A binder to a shallow patch of protein surface faces a chemical trade-off: excluding water rewards the burial of nonpolar groups but penalizes any polar group left without a partner. The site considered here, on a bacterial glutathione S-transferase, presents both kinds, with aromatic and aliphatic side chains lying among amides, charges and exposed loop backbone. Nothing was measured in a binding experiment; all structures and effects come from a structure prediction model.

The target sequence is: MTKIRVSAFRWVPPFAQGLVRDLRVRWALEEAGLVYEERLIGQGDQASESYRRLQPFGQVPTYEEDGLVLFESGAIVLHIAERSDVLMPSDPAARARCKAWMFAALNTIEPPIQNVAEIDLFCPEEAWAKQRRPAAVQAVKERLEQLSAWLGGREYLEDHFTAGDLLMTTVLRILRHTDLVAQIPALEAYRLRCEARPAFQRALAAQMAPFAAS

The starting design is a 65-residue minibinder: SKEKKELEELAKDYAKNYDYLSEEEKEEYLEEISKFSKYFSKGEIEYTVATALFNENNRKGFPYI

A model of the two together, with the target as the first chain:
Amino acid sequence: MTKIRVSAFRWVPPFAQGLVRDLRVRWALEEAGLVYEERLIGQGDQASESYRRLQPFGQVPTYEEDGLVLFESGAIVLHIAERSDVLMPSDPAARARCKAWMFAALNTIEPPIQNVAEIDLFCPEEAWAKQRRPAAVQAVKERLEQLSAWLGGREYLEDHFTAGDLLMTTVLRILRHTDLVAQIPALEAYRLRCEARPAFQRALAAQMAPFAAS
Amino acid sequence: SKEKKELEELAKDYAKNYDYLSEEEKEEYLEEISKFSKYFSKGEIEYTVATALFNENNRKGFPYI
Repeated sequence: MTKIRVSAFRWVPPFAQGLVRDLRVRWALEEAGLVYEERLIGQGDQASESYRRLQPFGQVPTYEEDGLVLFESGAIVLHIAERSDVLMPSDPAARARCKAWMFAALNTIEPPIQNVAEIDLFCPEEAWAKQRRPAAVQAVKERLEQLSAWLGGREYLEDHFTAGDLLMTTVLRILRHTDLVAQIPALEAYRLRCEARPAFQRALAAQMAPFAAS
Repeated sequence: SKEKKELEELAKDYAKNYDYLSEEEKEEYLEEISKFSKYFSKGEIEYTVATALFNENNRKGFPYI
């Protein structure tokens, strides 16, 4: 009946395994209790004309449901979350704050983290990267300190687990090659708490499964 | 090894140009890459090429993580 299809890579290098952005969508679907199929593509296929009709920027994931095609992992997660009491609160003000945290994860916290990831994982030998790294790391530290200050003694960013925590957790995971999150015990505990959810564990296993067959 | 480094450099060059190559040019690259089967398994060669494609696309501003 409802056919949901999510694109993902059949294989990625080991350093990226468990980090690709289809995880965000897989996790949201698991939290929502929704069944889906995979559209597995090989490296290079994302550049094809046919794939670009689904995602004009050649990225994963895409989301297909009946005649609807979406891209942008944040938009896809929001679409799923509006169908789930787990991911989106019913109270209108709480819903607004959830969306604010979703955008904060992607637009405020992730960009400095992606700068460090680019430096460390893709460009470590470049002269510009070596020169930029101290400032890039400092920018991450400042954002993590601000996030930690908000989190304080809270279990989640708001009263309950939401799609905001889902996205924030996946963003923090990008730093797993560093000790930057671990140096802030409240954030490390928060990340581990969110990752301990059974839906996360099922989503991660699903992303990892095709990689083992390669 | 010298051969592994040579394979990695060829795969990187392939990946850098991938979007601009004709089908004939892609075949030429793949033929040169296949010559490394003297030193490496088919799986190792495919792994190296796929890794280069993933890394180069991410460097072009297509972040996947």

Each candidate is made from, and compared with, the best design so far, called the template. Substitutions always refer to the binder. The first template is the starting design, which the calculation cannot place reliably on the target.

The first candidate carries p.Gly43Ile in the third helix, where the glycine, like the rest of this template, has no assignable contacts. Predicted binding is essentially unchanged, and the substitution is not kept. The isoleucine finds no consistent partner on the target, so its added nonpolar surface probably goes unused.

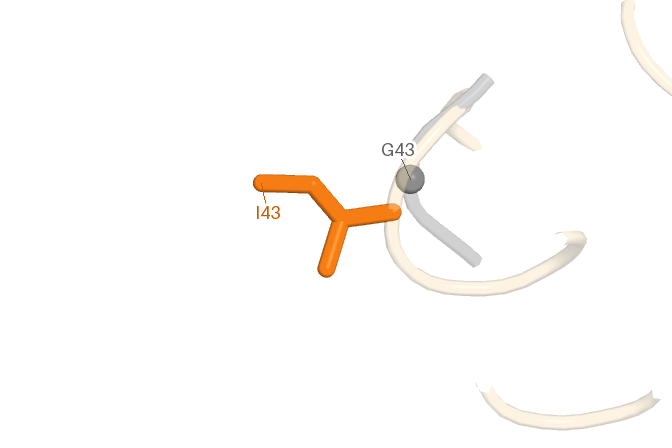
The binder's p.Gly43Ile site, with the old residue in gray and the new in orange; target residues, blue in the close-ups, are too distant to appear here. Each close-up shows one of several predicted models, with close polar atoms joined by dashes; the description keeps to bonds found in a majority of the models.

Candidate 2 introduces p.Tyr64His in the binder's C-terminal loop, where the tyrosine has no defined partners. The calculation shows no real preference, and the template stands. The histidine is modelled against target Phe9 and Gln59, with a hydrogen bond between its backbone and that of target Arg21, but these contacts appear insufficient to improve the complex as a whole.

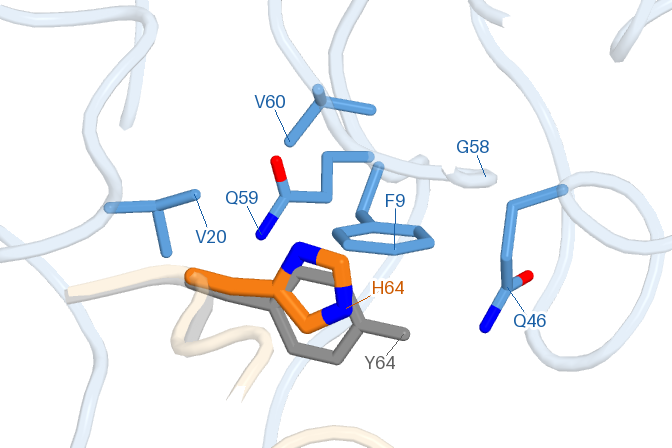
The p.Tyr64His substitution among target Phe9, Val20, Gln46, Gly58, Gln59 and Val60.

In candidate 3, p.Asn58Ser shortens a polar side chain of the third helix whose contacts are likewise undefined. The predicted effect is neutral, so the asparagine stays. The binder still lacks a dependable placement, which leaves little to learn about this position.

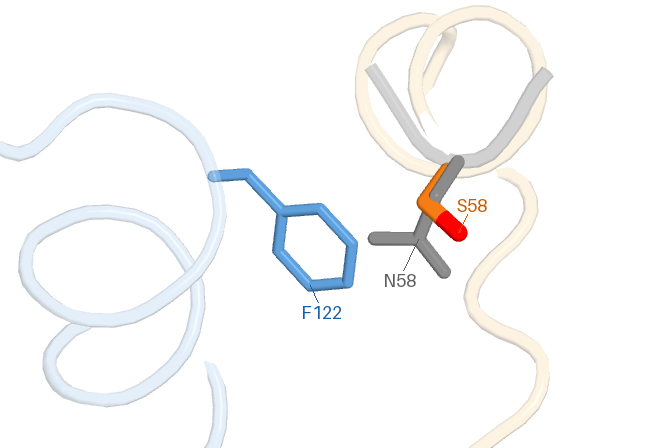
The p.Asn58Ser substitution beside target Phe122.

Candidate 4, p.Leu53Phe, puts an aromatic ring in place of a third-helix leucine with no assigned partner. It is disfavored by the calculation and set aside. Because neither version settles convincingly on the target, contacts cannot explain the difference.

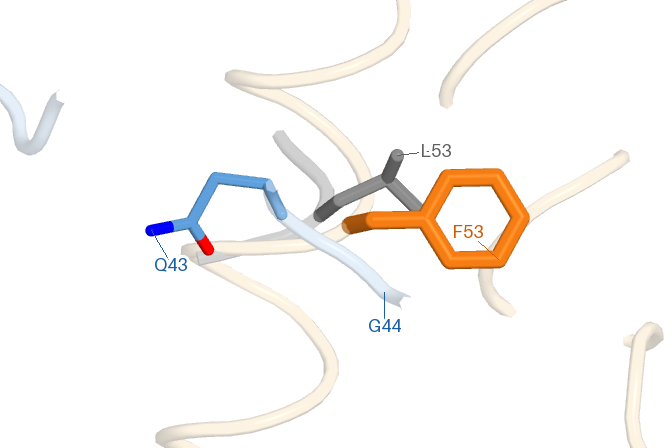
The p.Leu53Phe substitution near target Gln43 and Gly44.

With p.Asn55Ile, candidate 5 exchanges another third-helix amide, also without defined contacts, for a branched hydrocarbon. The result is a large predicted gain, and this candidate becomes the template. The binder now has a defined placement, with Ile55 lying against target Phe15 and Phe122. Burying an asparagine between these rings would cost it hydrogen bonds to water, whereas isoleucine pays no such price and is also better tolerated in a helix. Both effects plausibly help to seat the binder.

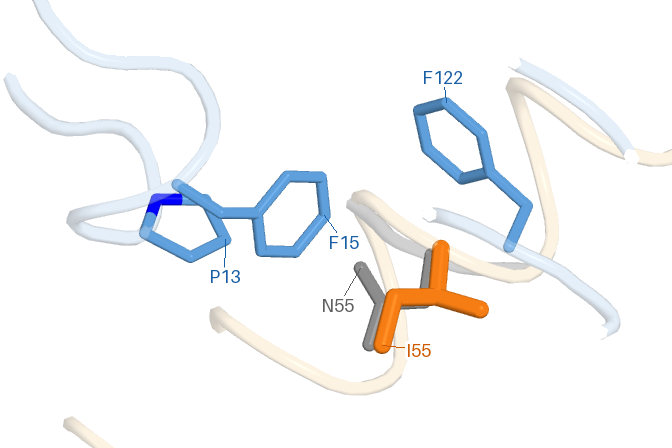
The p.Asn55Ile substitution with target Pro13, Phe15 and Phe122.

Candidate 6 applies p.Phe62Arg to the terminal loop, where the phenylalanine rests on target Phe57 and Gln59. Predicted binding stays about level, and the template is retained. The arginine gives up that packing and approaches the like charge of target Arg52, while binder Tyr64 gains contact with target Gln59 and a hydrogen bond to the backbone of target Gly58. The losses and gains may roughly cancel.

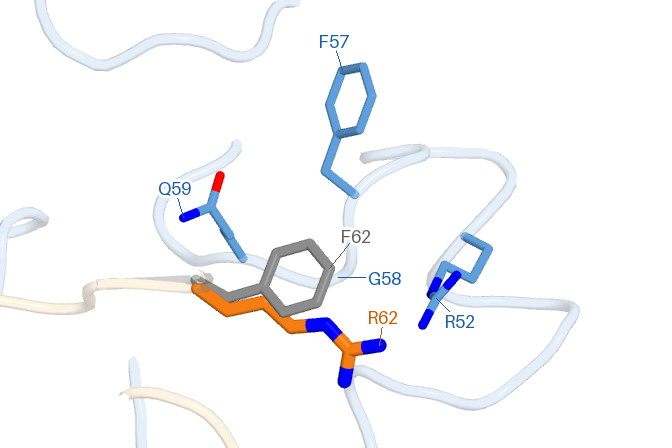
The p.Phe62Arg substitution with target Arg52, Phe57, Gly58 and Gln59.

Candidate 7 combines p.Tyr47Gln, at a third-helix tyrosine touching target Trp11, with p.Phe62Arg, at the loop residue touching target Phe57 and Gln59. The calculation strongly favors the pair, and both substitutions enter the template. Gln47 still meets Trp11, and Arg62 only grazes Gln59. The backbone of binder Pro63 gains a hydrogen bond to target Gln59, and binder Tyr64 again engages target Gly58 and Gln59. Since p.Phe62Arg alone is neutral, the gain appears to require Gln47, either by itself or together with Arg62. A slimmer side chain beside Trp11 may let helix and loop settle more comfortably.

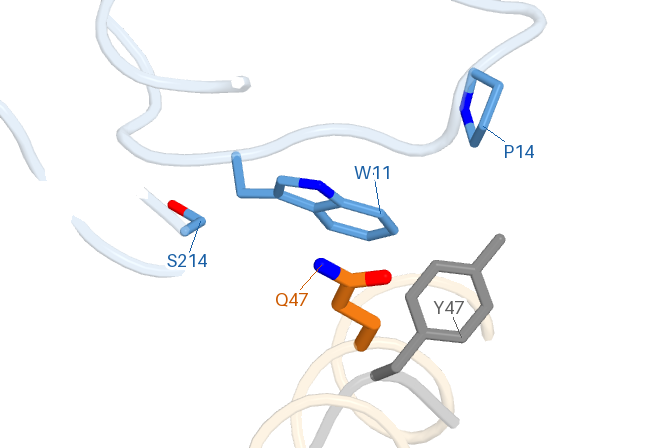
The p.Tyr47Gln substitution with target Trp11, Pro14 and Ser214.

In candidate 8, p.Asn58Lys replaces an asparagine that now lies against target Phe122. Predicted binding is reduced, and the lysine is not adopted. It keeps the Phe122 contact and reaches target Glu118, though without forming a salt bridge, while binder Pro63 loses its backbone hydrogen bond to target Gln59. A nearby opposite charge apparently does not repay the disturbance to the loop.

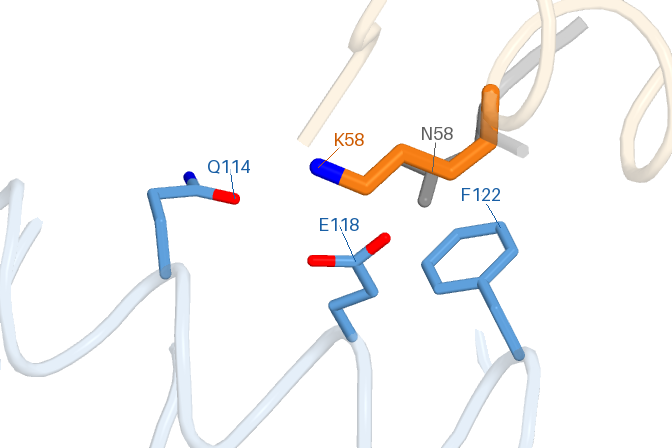
The p.Asn58Lys substitution with target Gln114, Glu118 and Phe122.

Candidate 9 pairs p.Gln47Leu with p.Tyr64Phe. In the template, the glutamine touches target Trp11, while the tyrosine contacts target Phe9, Gln46 and Gln59 and hydrogen-bonds to Gln46 and the backbones of Gly58 and Arg21. A large predicted loss follows, and neither change is kept. Leu47 remains on Trp11, and Phe64 preserves the ring packing and the backbone bond to Arg21, but the bonds to Gln46 and Gly58 disappear. The missing hydroxyl is a likely contributor, although its effect cannot be separated from that of the leucine.

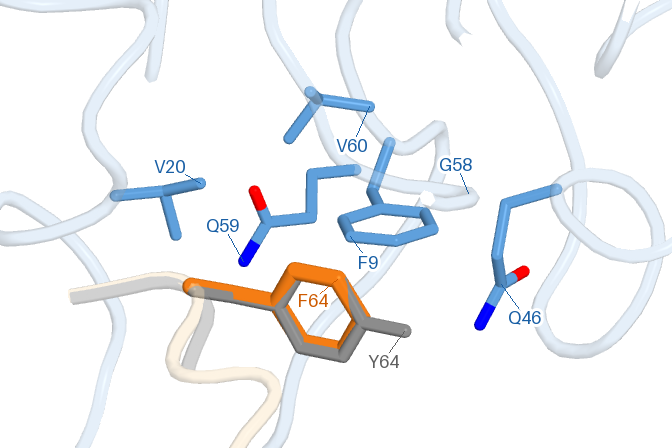
The p.Tyr64Phe substitution among target Phe9, Val20, Gln46, Gly58, Gln59 and Val60.

Candidate 10 brings p.Leu53Phe to the current template, where the leucine sits against target Gln43. It is strongly disfavored by the calculation. The ring makes only glancing contact with Gln43, and the effects spread: binder Tyr18 leaves target Gly44, binder Pro63 and Tyr64 lose their respective hydrogen bonds to target Gln59 and Gly58, and binder Arg62 nears target Arg52. The bulkier side chain seems to shift the whole binder, so leucine is retained.

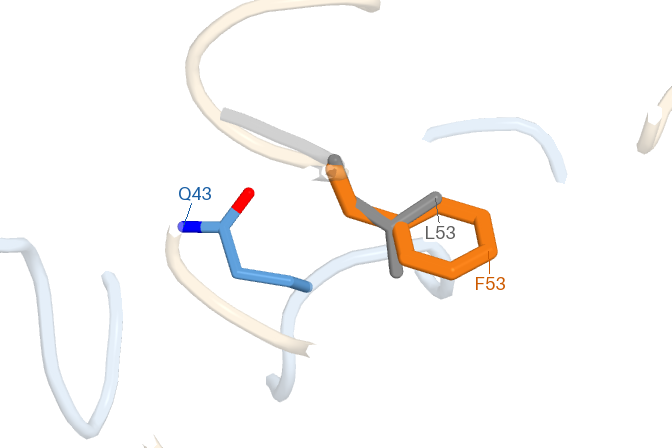
The p.Leu53Phe substitution beside target Gln43.

Two serines enter the third helix in candidate 11, through p.Phe54Ser and p.Asn58Ser. The phenylalanine is surrounded by target Val12, Pro13, Phe15, Ala16, Gln43 and Phe122, and the asparagine also touches Phe122. Predicted binding falls sharply, and the template stands. The calculation can no longer position the binder with confidence. Removing a large ring from a mostly nonpolar pocket is the more obvious cause, but neither substitution is examined alone on this template.

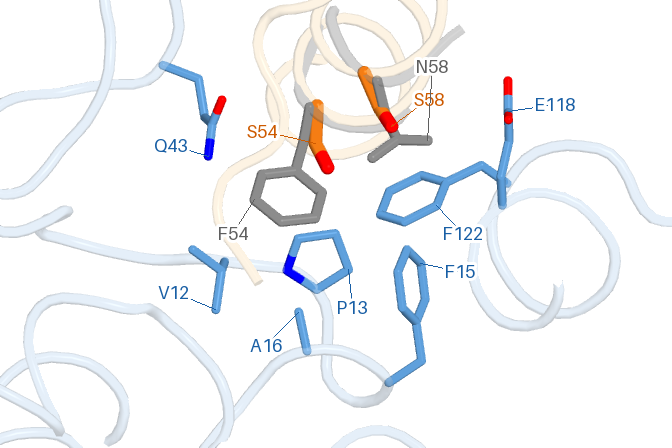
The p.Phe54Ser and p.Asn58Ser substitutions with target Val12, Pro13, Phe15, Ala16, Gln43, Glu118 and Phe122.

Candidate 12 alters the last residue with p.Ile65Asn. The isoleucine nestles among target Ala16, Leu19, Val20 and Phe122, and its backbone hydrogen-bonds to target Arg21 and Gln114. The outcome is a predicted loss, and isoleucine stays. The asparagine moves to target Arg21 and Gln59, hydrogen-bonding to the arginine and pairing its backbone with that of target Val60. Binder Pro63 rearranges its contacts and Tyr64 leaves target Phe9, while binder Tyr18 regains a contact with target Ala47. The new interactions probably fail to compensate for the vacated nonpolar patch.

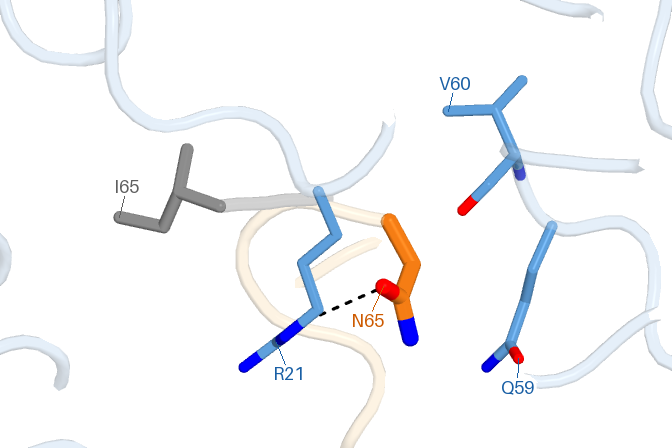
The p.Ile65Asn substitution with target Arg21, Gln59 and Val60, the old binder superimposed on the new pose.

Candidate 13 turns to the first helix with p.Tyr18Phe, at a tyrosine that lies against target Gly44. Predicted binding is improved, and the substitution joins the template. Phe18 touches the same glycine, so the contacts offer no direct explanation. One possibility is that the hydroxyl, which has no hydrogen-bond partner on the target, is costly to shield from water.

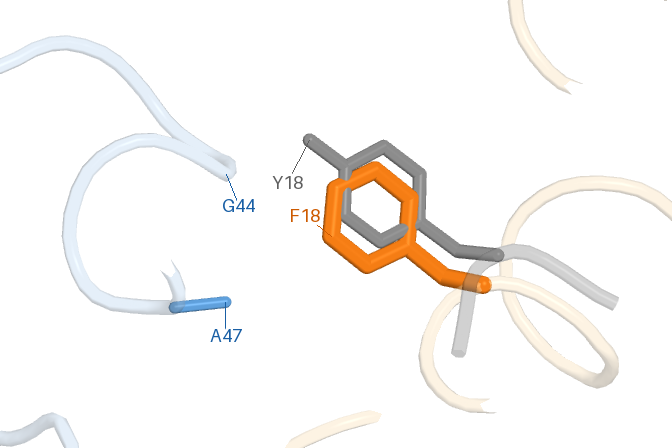
The p.Tyr18Phe substitution with target Gly44 and Ala47.

Candidate 14 carries p.Phe54Asn and p.Pro63Trp. The phenylalanine fills the pocket that includes target Pro13, Phe15 and Phe122, while the proline leans on target Arg21 and bonds through its backbone to target Gln59. The calculation returns a large loss, and both changes are discarded. No reliable binding arrangement remains. An amide may suit the pocket poorly, and tryptophan may distort a loop that proline restrains, but their shares of the loss are unresolved.

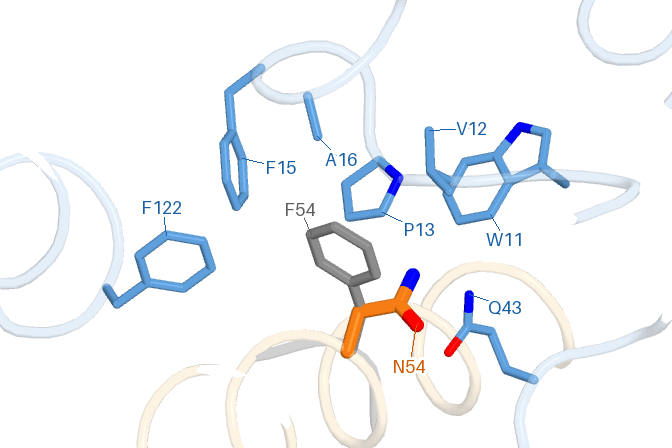
The p.Phe54Asn substitution, superimposed on the earlier design's pose, with target Trp11, Val12, Pro13, Phe15, Ala16, Gln43 and Phe122.

In candidate 15, p.Pro63Glu alone replaces the proline that contacts target Arg21 and Gln59. This is disfavored by the calculation and not carried forward. The glutamate forms a salt bridge with Arg21, yet the backbone bond to Gln59 is gone and binder Ile65 loses touch with target Ala16. The proline's packing and rigidity are probably worth more here than the charge pair.

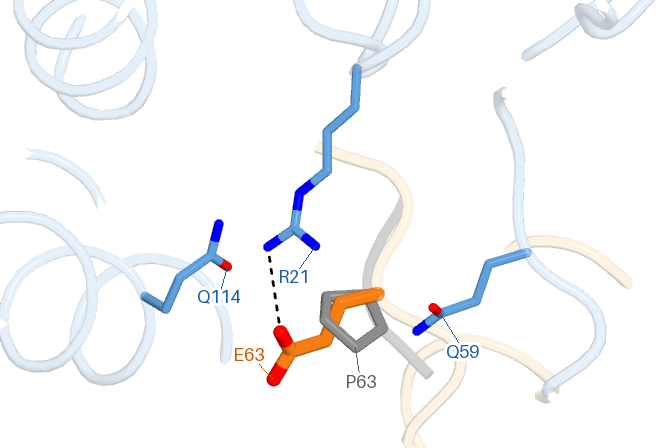
The p.Pro63Glu substitution with target Arg21, Gln59 and Gln114.

Candidate 16 introduces p.Tyr64Leu, where the tyrosine lies against target Phe9 and Gln59 and hydrogen-bonds to target Gln46 and the Gly58 and Arg21 backbones. Predicted binding is reduced, so the tyrosine remains. Leucine keeps only the Phe9 contact and the backbone bond to Arg21. In addition, binder Arg59 loses its hydrogen bond to the backbone of target Phe122, and binder Arg62 approaches target Arg52. An aliphatic side chain seems unable to replace a residue that both packs and hydrogen-bonds.

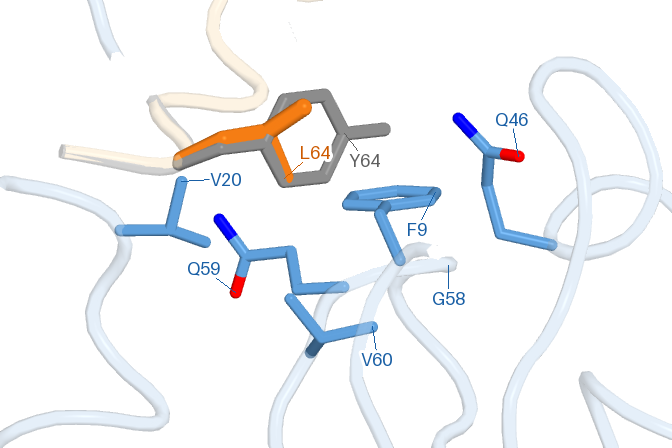
The p.Tyr64Leu substitution among target Phe9, Val20, Gln46, Gly58, Gln59 and Val60.

The best design of the series is candidate 13, which carries p.Tyr18Phe, p.Tyr47Gln, p.Asn55Ile and p.Phe62Arg. Its interface is modelled with confidence, and the calculation favors it over the starting design by a wide margin.

Its sequence is: SKEKKELEELAKDYAKNFDYLSEEEKEEYLEEISKFSKYFSKGEIEQTVATALFIENNRKGRPYI

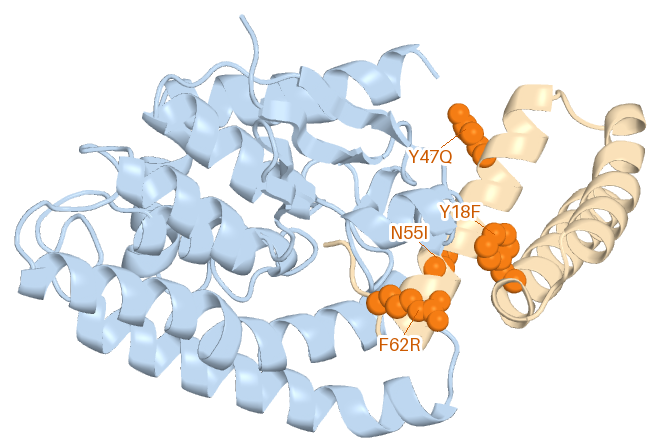
The whole final complex, with the target in pale blue, the binder in pale orange and the side chains that differ from the start as orange spheres.

For this target, the predictions favor a helix that presents a nonpolar core: a large ring at binder position 54 for the pocket around target Pro13, Phe15 and Phe122, and a branched aliphatic residue at 55 against the two phenylalanines. Around that core they favor side chains of moderate size, with binder Gln47 on target Trp11, Leu53 on target Gln43 and Asn58 on target Phe122, and a ring without a hydroxyl at binder position 18. Binder Ala50 and Thr51 add packing and Arg59 pairs with target Glu126, although no candidate tests these three.

The terminal loop carries the rest of the modelled interface. It is best served by proline at 63 against target Arg21, tyrosine at 64 with its bonds to target Gln46 and Gly58, and isoleucine at 65 on the patch around target Leu19 and Val20, while position 62 tolerates either phenylalanine or arginine. The predictions argue against small polar residues at the nonpolar anchors, an aromatic ring at 53, lysine at 58, and any new charge pair or hydrogen bond obtained at the expense of the loop's fit.